# Substitutions in a minibinder for a PaaI family thioesterase

The target is a PaaI family thioesterase from Actinomycetaceae.

Target sequence: MAEEDNGPDRAEHAEAMQTSALPPEEEPRSVANALAQKLGIAAVWVSPEKAVFTMPVRGNTQVVGFLHGGATAALCENAASAAANAHAWKQGKVAVGTDISVSHLRPTSKGSVTATAEASLLGRRRTVHKVAVHDERGRLIATALVSNMIVEATY

Starting binder: MSREEIRRELRRRRREFSRKVAEVLGDPEIPIERLDAALEAGIASLYFVSGARGQNVIDEEEYRELTRYYKDSMHEIVAARRRRKRRRR

Modelled complex:
């Protein structure tokens, strides 16, 4: 509350409230190399409790033609990270991934796959999401457990 | 989704988000839940924009412009959210 009510004098120190509330404005050079962009990962739905993301199989295959397990892992991480960040932003913070465990259950070679992340824990300091990945026929092709830590946006 | 469908969805998301922003920033009494819903819509749209770039439906310049638009608006929503929390003390 140092940024107390900005009556006459305090309002003129326009300042700190907006500065402290907003992340630094910088052009993020690193977005040109964002993994989600390279893999075609797209958001369908995002909330802290649930996130739904899709990814094409085409362009993400291993040498034999099946969807690459690493691409599936990246999809799971993206879905859970989006949900975790939806939670973290309400606290004025961001989420950083700490752990991911993926089980690959069924190969797929065509179409798109859909990851559904659902919260197991939405805490002040951490989140845990369970992710299920289905193919277009509705078959479960992978599951994951993803943990995130909630941290300050700036240091 | 086809290129045309992705472009149409980009426009739809932008219009809807702009409307939500206008609503939540234009009403000092609006419930915090509405500010949170607007933030969630913005985050979802940022990820959708990233996917559109990854499929080359938009170029790098369009990507940067859309991303900046969403992030700037979301920063305003976070600031409004913080002002609301101070008023509740």
């Amino acid at each position: 509350m140092a940024e107390e009510d900005n009556g006459p004098d305090r309002a003129e120190h326009a300042e700190a409230m907006q500065t402290s509330a907003l992340p630094p404005e910088e052009e993020p050079r690193s977005v040109a190399n964002a993994l989600a962009q390279k893999l075609g990962i797209a958001a369908v739905w995002v909330s802290p409790e649930k996130a739904v993301f899709t990814m094409p199989v085409r362009g993400n295959t291993q040498v034999v033609g099946f969807l690459h397990g690493g691409a599936t892992a990246a999809l799971c991480e993206n879905a859970a990270s989006a949900a975790a960040n939806a939670h973290a932003w309400k606290q004025g913070k961001v989420a950083v991934g700490t752990d991911i465990s993926v089980s690959h259950l069924r190969p797929t070679s065509k179409g798109s796959v859909t990851a559904t992340a659902e919260a197991s824990l939405l805490g002040r300091r951490r989140t845990v999401h369970k992710v299920a990945v289905h193919d277009e026929r509705g078959r479960l092709i992978a599951t994951a457990l993803v943990s995130n830590m909630i941290v300050e946006a700036t240091y | 989704m086809s290129r045309e469908e992705i472009r149409r969805e980009l426009r739809r998301r932008r219009r809807e988000f702009s409307r939500k922003v206008a609503e939540v920033l234009g009403d000092p009494e609006i419930p915090i839940e509405r500010l949170d819903a607007a933030l969630e819509a913005g985050i979802a749209s940022l990820y959708f924009v990233s996917g559109a770039r990854g499929q080359n439906v938009i170029d790098e310049e369009e990507y940067r412009e859309l991303t900046r638009y969403y992030k700037d608006s979301m920063h305003e929503i976070v600031a409004a959210r913080r002002r609301r929390k101070r008023r509740r003390r």

Every structure and binding outcome here is computed, not measured.

## R14->Y and I43->V

Could R14->Y with I43->V weaken the interaction with the target? Unlikely; the pair is predicted to strengthen it greatly, and this candidate becomes the working design.

Position 14, in the binder's first helix, makes no lasting contact either way. In the second helix, I43 lay against target A86 and W89, and the smaller valine also reaches N85. The binder shifts, gaining hydrogen bonds from its Y47 to target N85 and from its S50 to target Q37, while its E40 meets target K90. Valine may let the helix settle closer, though neither substitution is tested alone.

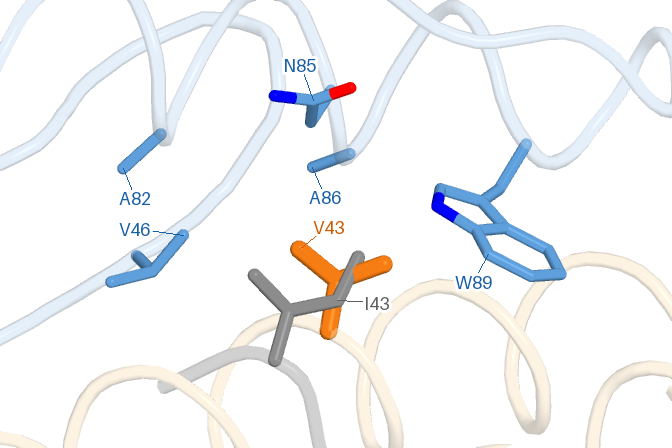
I43->V beside target N85, A86 and W89, with the old side chain gray, the new one orange and target residues blue. Dashes in these pictures mark polar contacts in a single prediction; the text goes by what most predictions agree on, which may be fewer bonds.

## L39->F and E40->Q

Do L39->F and E40->Q compromise recognition of the target? Yes, predicted recognition suffers badly.

In the working design, L39 rests on target W89, while E40 touches target P48 and forms a salt bridge with K90. The candidate has no reliable binding position, so its contacts are unknown. Glutamine cannot supply the charge for that bridge, and phenylalanine may crowd the tryptophan.

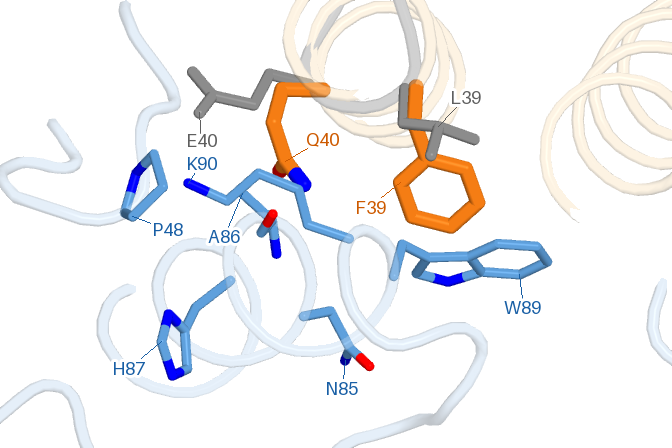
L39->F and E40->Q overlaid on the working design's pose, near target P48, W89 and K90.

## L39->V and Y47->Q

Do L39->V and Y47->Q make this binder stickier? No, it is expected to be far less sticky.

Binder Y47 lies against target F53 and A82 and hydrogen-bonds to N85, using both its ring and its polar tip. Glutamine offers no ring, and valine at 39 may fall short of target W89. These are inferences, since the candidate cannot be placed with confidence.

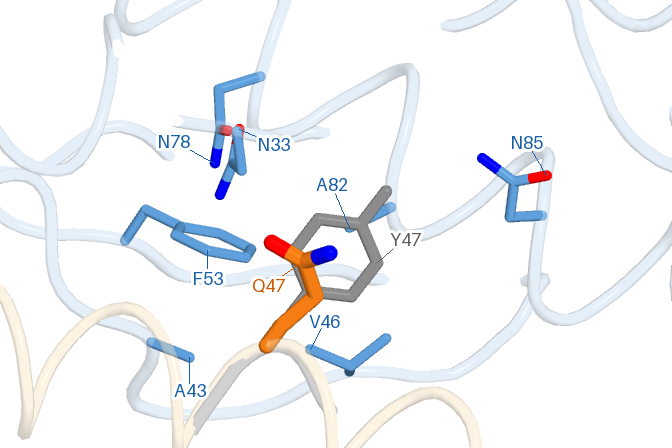
Y47->Q overlaid on the working design's pose, near target F53, A82 and N85.

## V43->I and K71->M

Could V43->I with K71->M weaken the interaction? Yes, it likely weakens it greatly.

In the binder's third helix, K71 only grazed target R29, whereas methionine reaches W89. The restored I43 also touches W89 but loses valine's contacts with target N85 and A86. The binder moves, breaking the bond from its Y47 to target N85 and parting its E40 from target K90. Extra bulk around W89 may displace more useful contacts than it adds.

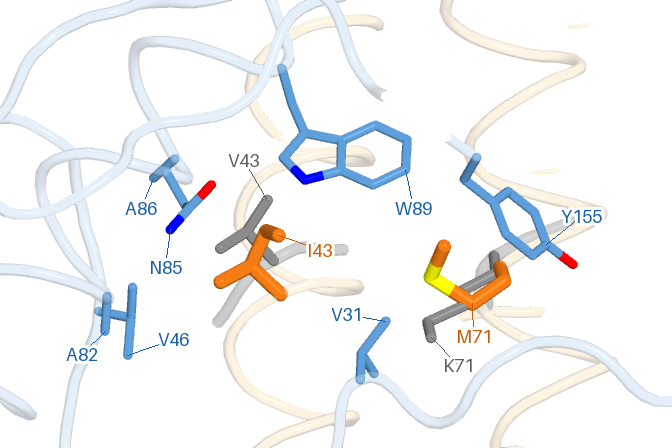
V43->I and K71->M, with target V31, N85, A86 and W89.

## Q55->Y and R82->M

Do Q55->Y and R82->M compromise recognition? Yes, modelled recognition falls sharply, and no dependable pose emerges.

Binder Q55 only brushed target A42, while binder R82 donated a hydrogen bond to the backbone of target G92. Methionine's side chain cannot make that bond, which may explain the loss, although the tyrosine could also be responsible.

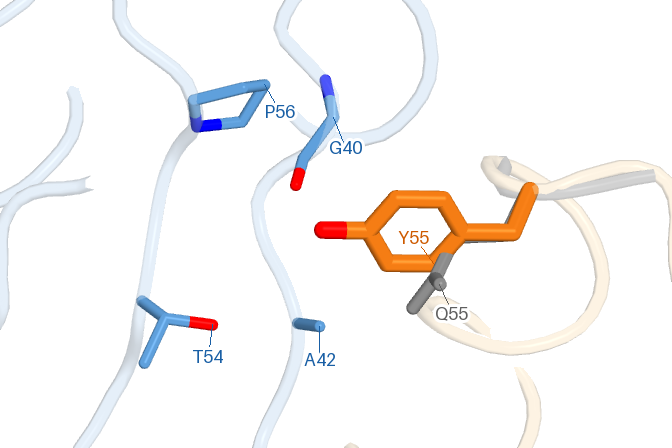
Q55->Y overlaid on the working design's pose, near target G40 and A42.

## E40->F and V43->I

Do E40->F and V43->I make the binder stickier? No, it is predicted to be much less sticky.

The candidate finds no convincing placement. Phenylalanine removes the salt bridge to target K90, and isoleucine enlarges the side chain that fitted against target N85, A86 and W89. Both substitutions echo earlier losses, so the blame cannot be divided.

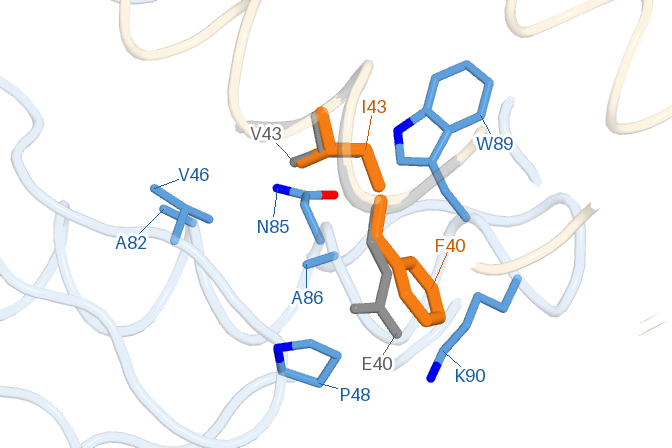
E40->F and V43->I overlaid on the working design's pose, near target P48, N85, W89 and K90.

## R13->F and Q55->F

Could R13->F with Q55->F weaken the interaction? Yes, it likely weakens it.

Binder R13 had a glancing contact with target V44, which phenylalanine does not keep. F55 lies against target G40 and A42, more closely than glutamine did, and the pose shifts. These contacts do not explain the decline, but neither aromatic residue tried at 55 has come with a gain.

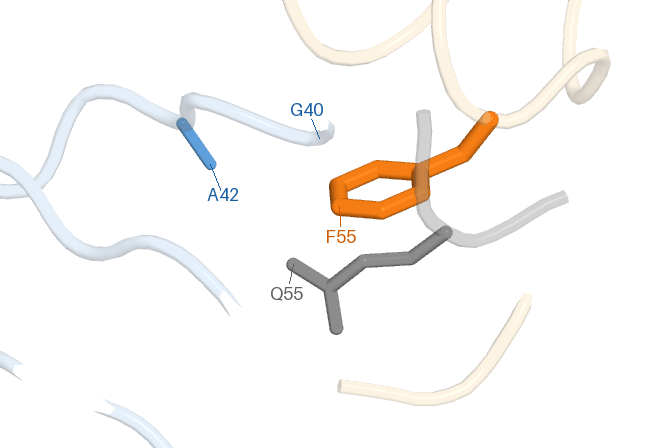
Q55->F beside target G40 and A42.

## F48->Y and M74->Y

Do F48->Y and M74->Y compromise recognition? Yes, computed recognition is severely compromised, leaving the binder's placement uncertain.

Binder F48 sat against target A43, and binder M74 against target W89. The first substitution adds a hydroxyl to a nonpolar contact, and the second swaps a flexible chain for a rigid ring. Either could spoil a close fit.

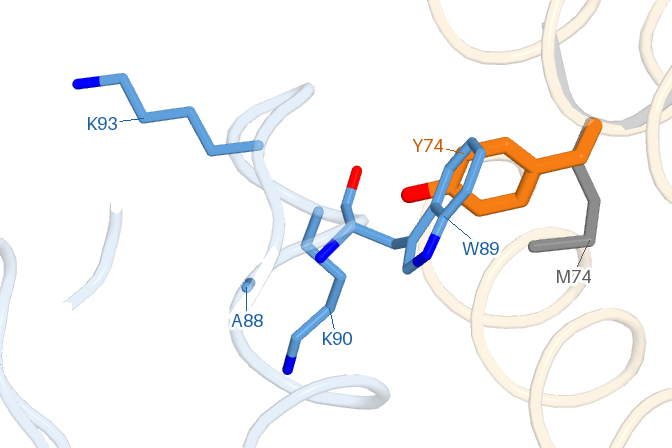
M74->Y overlaid on the working design's pose, near target A88, W89 and K90.

## S50->A and H75->K

Do S50->A and H75->K make the binder stickier? No, it should be far less sticky.

Binder S50 hydrogen-bonded to target N33 and Q37. Alanine lacks the hydroxyl and only skims target A32 and Q37. Lysine at 75 keeps little of histidine's contact with target W89. Elsewhere, binder Y63 loses its bond to target Q37, and binder E40 leaves target K90. The polar network around Q37 appears to matter, though lysine may share the blame.

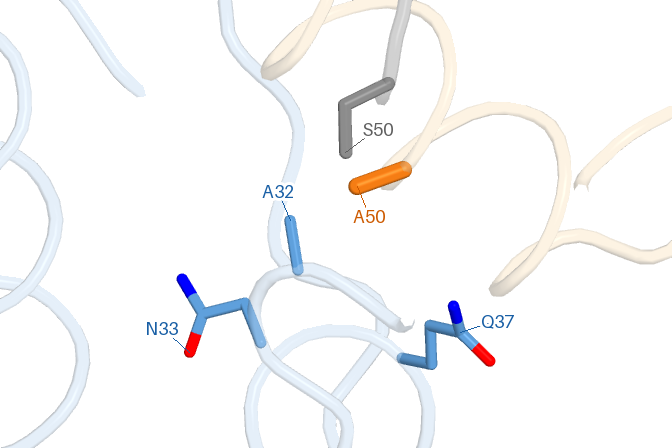
S50->A beside target A32, N33 and Q37.

## S50->D and E76->K

Could S50->D with E76->K weaken the interaction? Unlikely; it should strengthen it, and both substitutions join the working design.

In a shifted pose, binder D50 keeps serine's hydrogen bonds to target N33 and Q37 and also nestles against both residues. A carboxylate is a good acceptor for their amide groups, which plausibly explains the gain. Position 76 has no stable target contact before or after, but an indirect contribution remains possible.

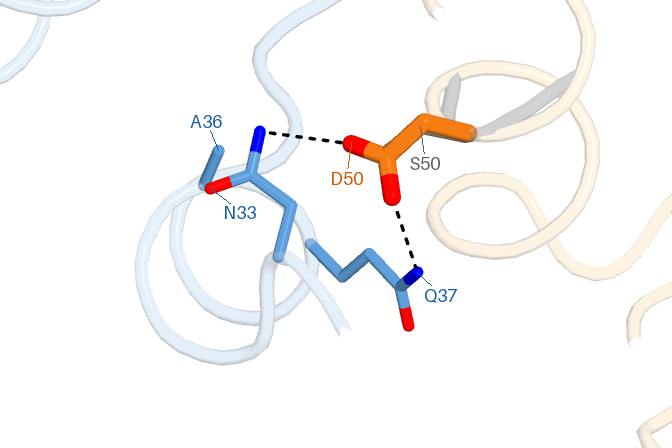
S50->D beside target N33, A36 and Q37, with the old binder overlaid on the new pose.

## V43->S and R81->N

Do V43->S and R81->N compromise recognition? Yes, predicted recognition declines.

Serine keeps valine's contact with target A86 but loses N85 and W89. The shorter asparagine gives up R81's hydrogen bond to the backbone of target K90. As the binder shifts, its F48 meets target A43 and V44, but its Y47 no longer bonds to target N85. Serine may be too small and polar here, just as isoleucine may be too large.

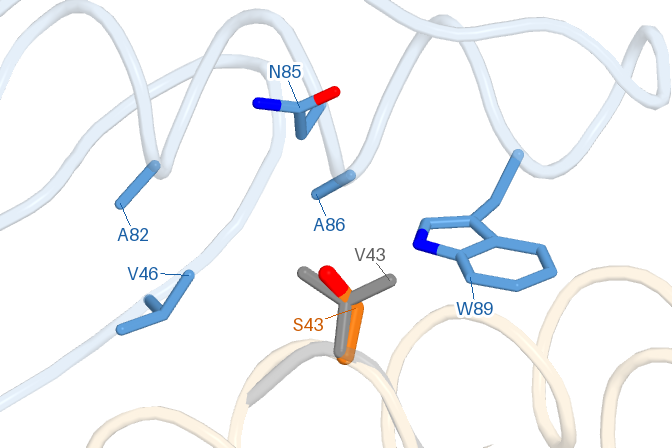
V43->S beside target N85, A86 and W89.

## A44->I and K71->W

Do A44->I and K71->W make the binder stickier? No, the modelled binder is much less sticky.

Isoleucine touches target V46, as alanine did. Tryptophan spreads across target R29, V31 and W89, where lysine had no lasting contact. Yet the pose moves, the bond from binder Y47 to target N85 disappears, and binder R68 approaches the like-charged target R29. The larger side chains may pry the binder out of its favored position.

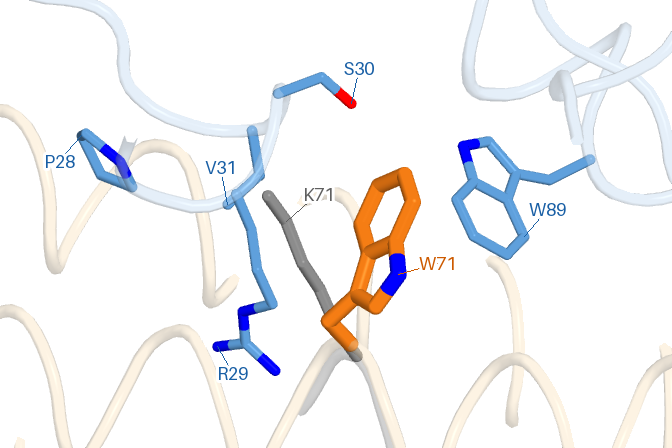
K71->W beside target R29, V31 and W89.

## Y14->R and H75->E

Could Y14->R with H75->E weaken the interaction? Unlikely; it should stay similar, so the working design is retained.

Binder Y14 only grazed target P8, and arginine makes no regular contact. Glutamate at 75 lies against target W89 as histidine did, despite a shifted pose. Y14 thus seems dispensable, which suggests, without isolating it, that I43->V drove the first gain.

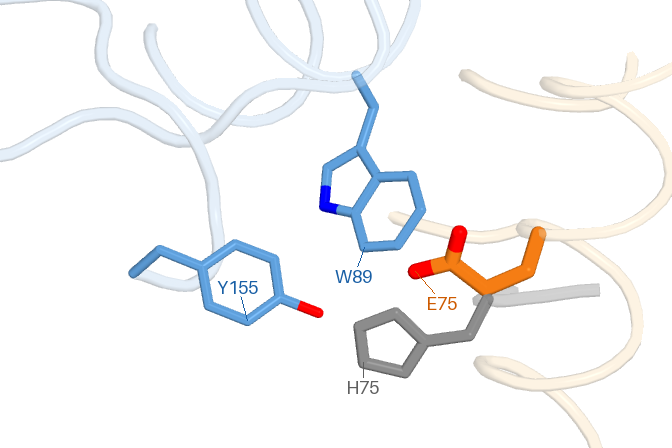
H75->E beside target W89 and Y155.

## R15->K and L66->R

Do R15->K and L66->R compromise recognition? No, predicted recognition is essentially unaffected, and neither substitution is adopted.

Binder R15 brushed target D5, and binder L66 rested on target P8. Neither replacement keeps its contact, so this loop near the start of the target probably contributes little.

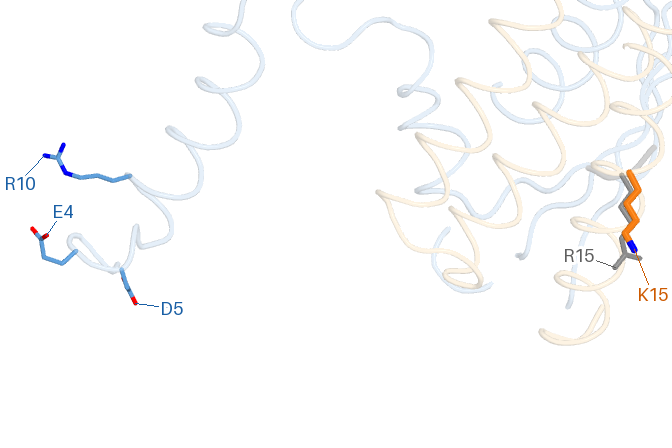
R15->K near target E4, D5 and R10.

## D50->T and K71->E

Do D50->T and K71->E make the binder stickier? No, it is expected to be far less sticky.

The pose shifts, and threonine touches target N33 without aspartate's hydrogen bonds to N33 and Q37. It has a hydroxyl like serine, but its branched shape may aim that group poorly. Glutamate at 71 only just reaches target R29 and S30. The lost bonds are a plausible cause, although every candidate that replaced K71 also fared much worse.

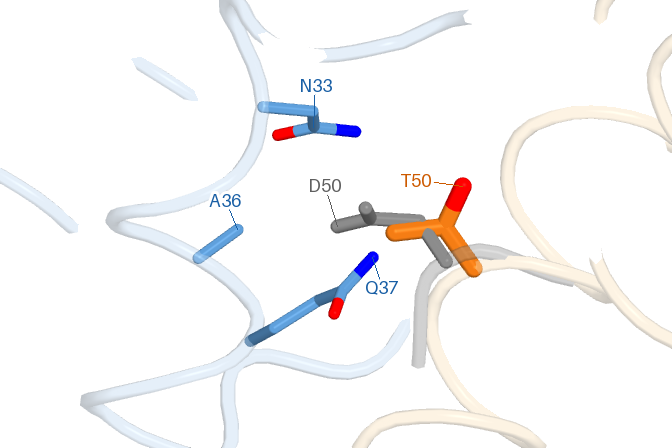
D50->T beside target N33, A36 and Q37.

## The resulting design

The best design carries R14->Y, I43->V, S50->D and E76->K. It is predicted to bind far better than the starting binder, with a confidently modelled interface.

Final binder: MSREEIRRELRRRYREFSRKVAEVLGDPEIPIERLDAALEAGVASLYFVDGARGQNVIDEEEYRELTRYYKDSMHKIVAARRRRKRRRR

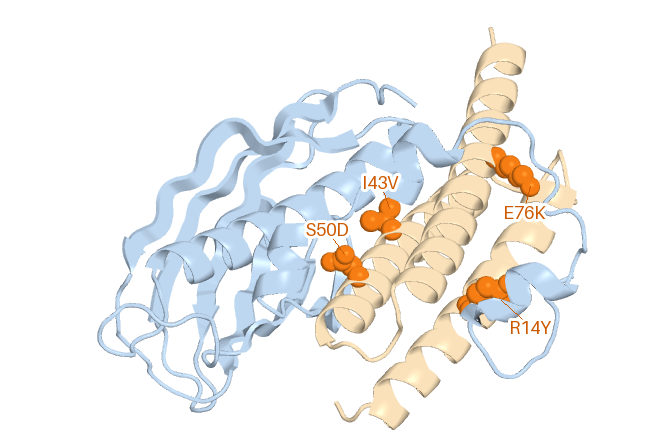
The final complex, with the target pale blue, the binder pale orange and side chains that differ from the start as orange spheres.

## What this target wants

The predictions favor a binder whose second and third helices surround target W89 with moderately sized side chains: L39, V43, M74 and V78, with histidine or glutamate at 75. Valine seems to be the right size at 43, where it also meets target N85 and A86. Binder A44 lies against target V46, and binder Y47 supplies a ring for target F53 and A82 and a hydrogen bond to N85.

They also favor polar anchors on either side. Binder D50 bonds to target N33 and Q37, and binder Y63 to Q37. At the other end, an acidic binder residue at 40 pairs with target K90, while the long arginines at binder positions 81 and 82 reach the backbone of target K90 and G92.

Although substitutions always came in pairs, the predictions argue against removing these anchors, adding bulk around target W89, replacing binder K71 or putting aromatic residues at binder position 55. New contacts did not pay off when the bond between binder Y47 and target N85 was lost.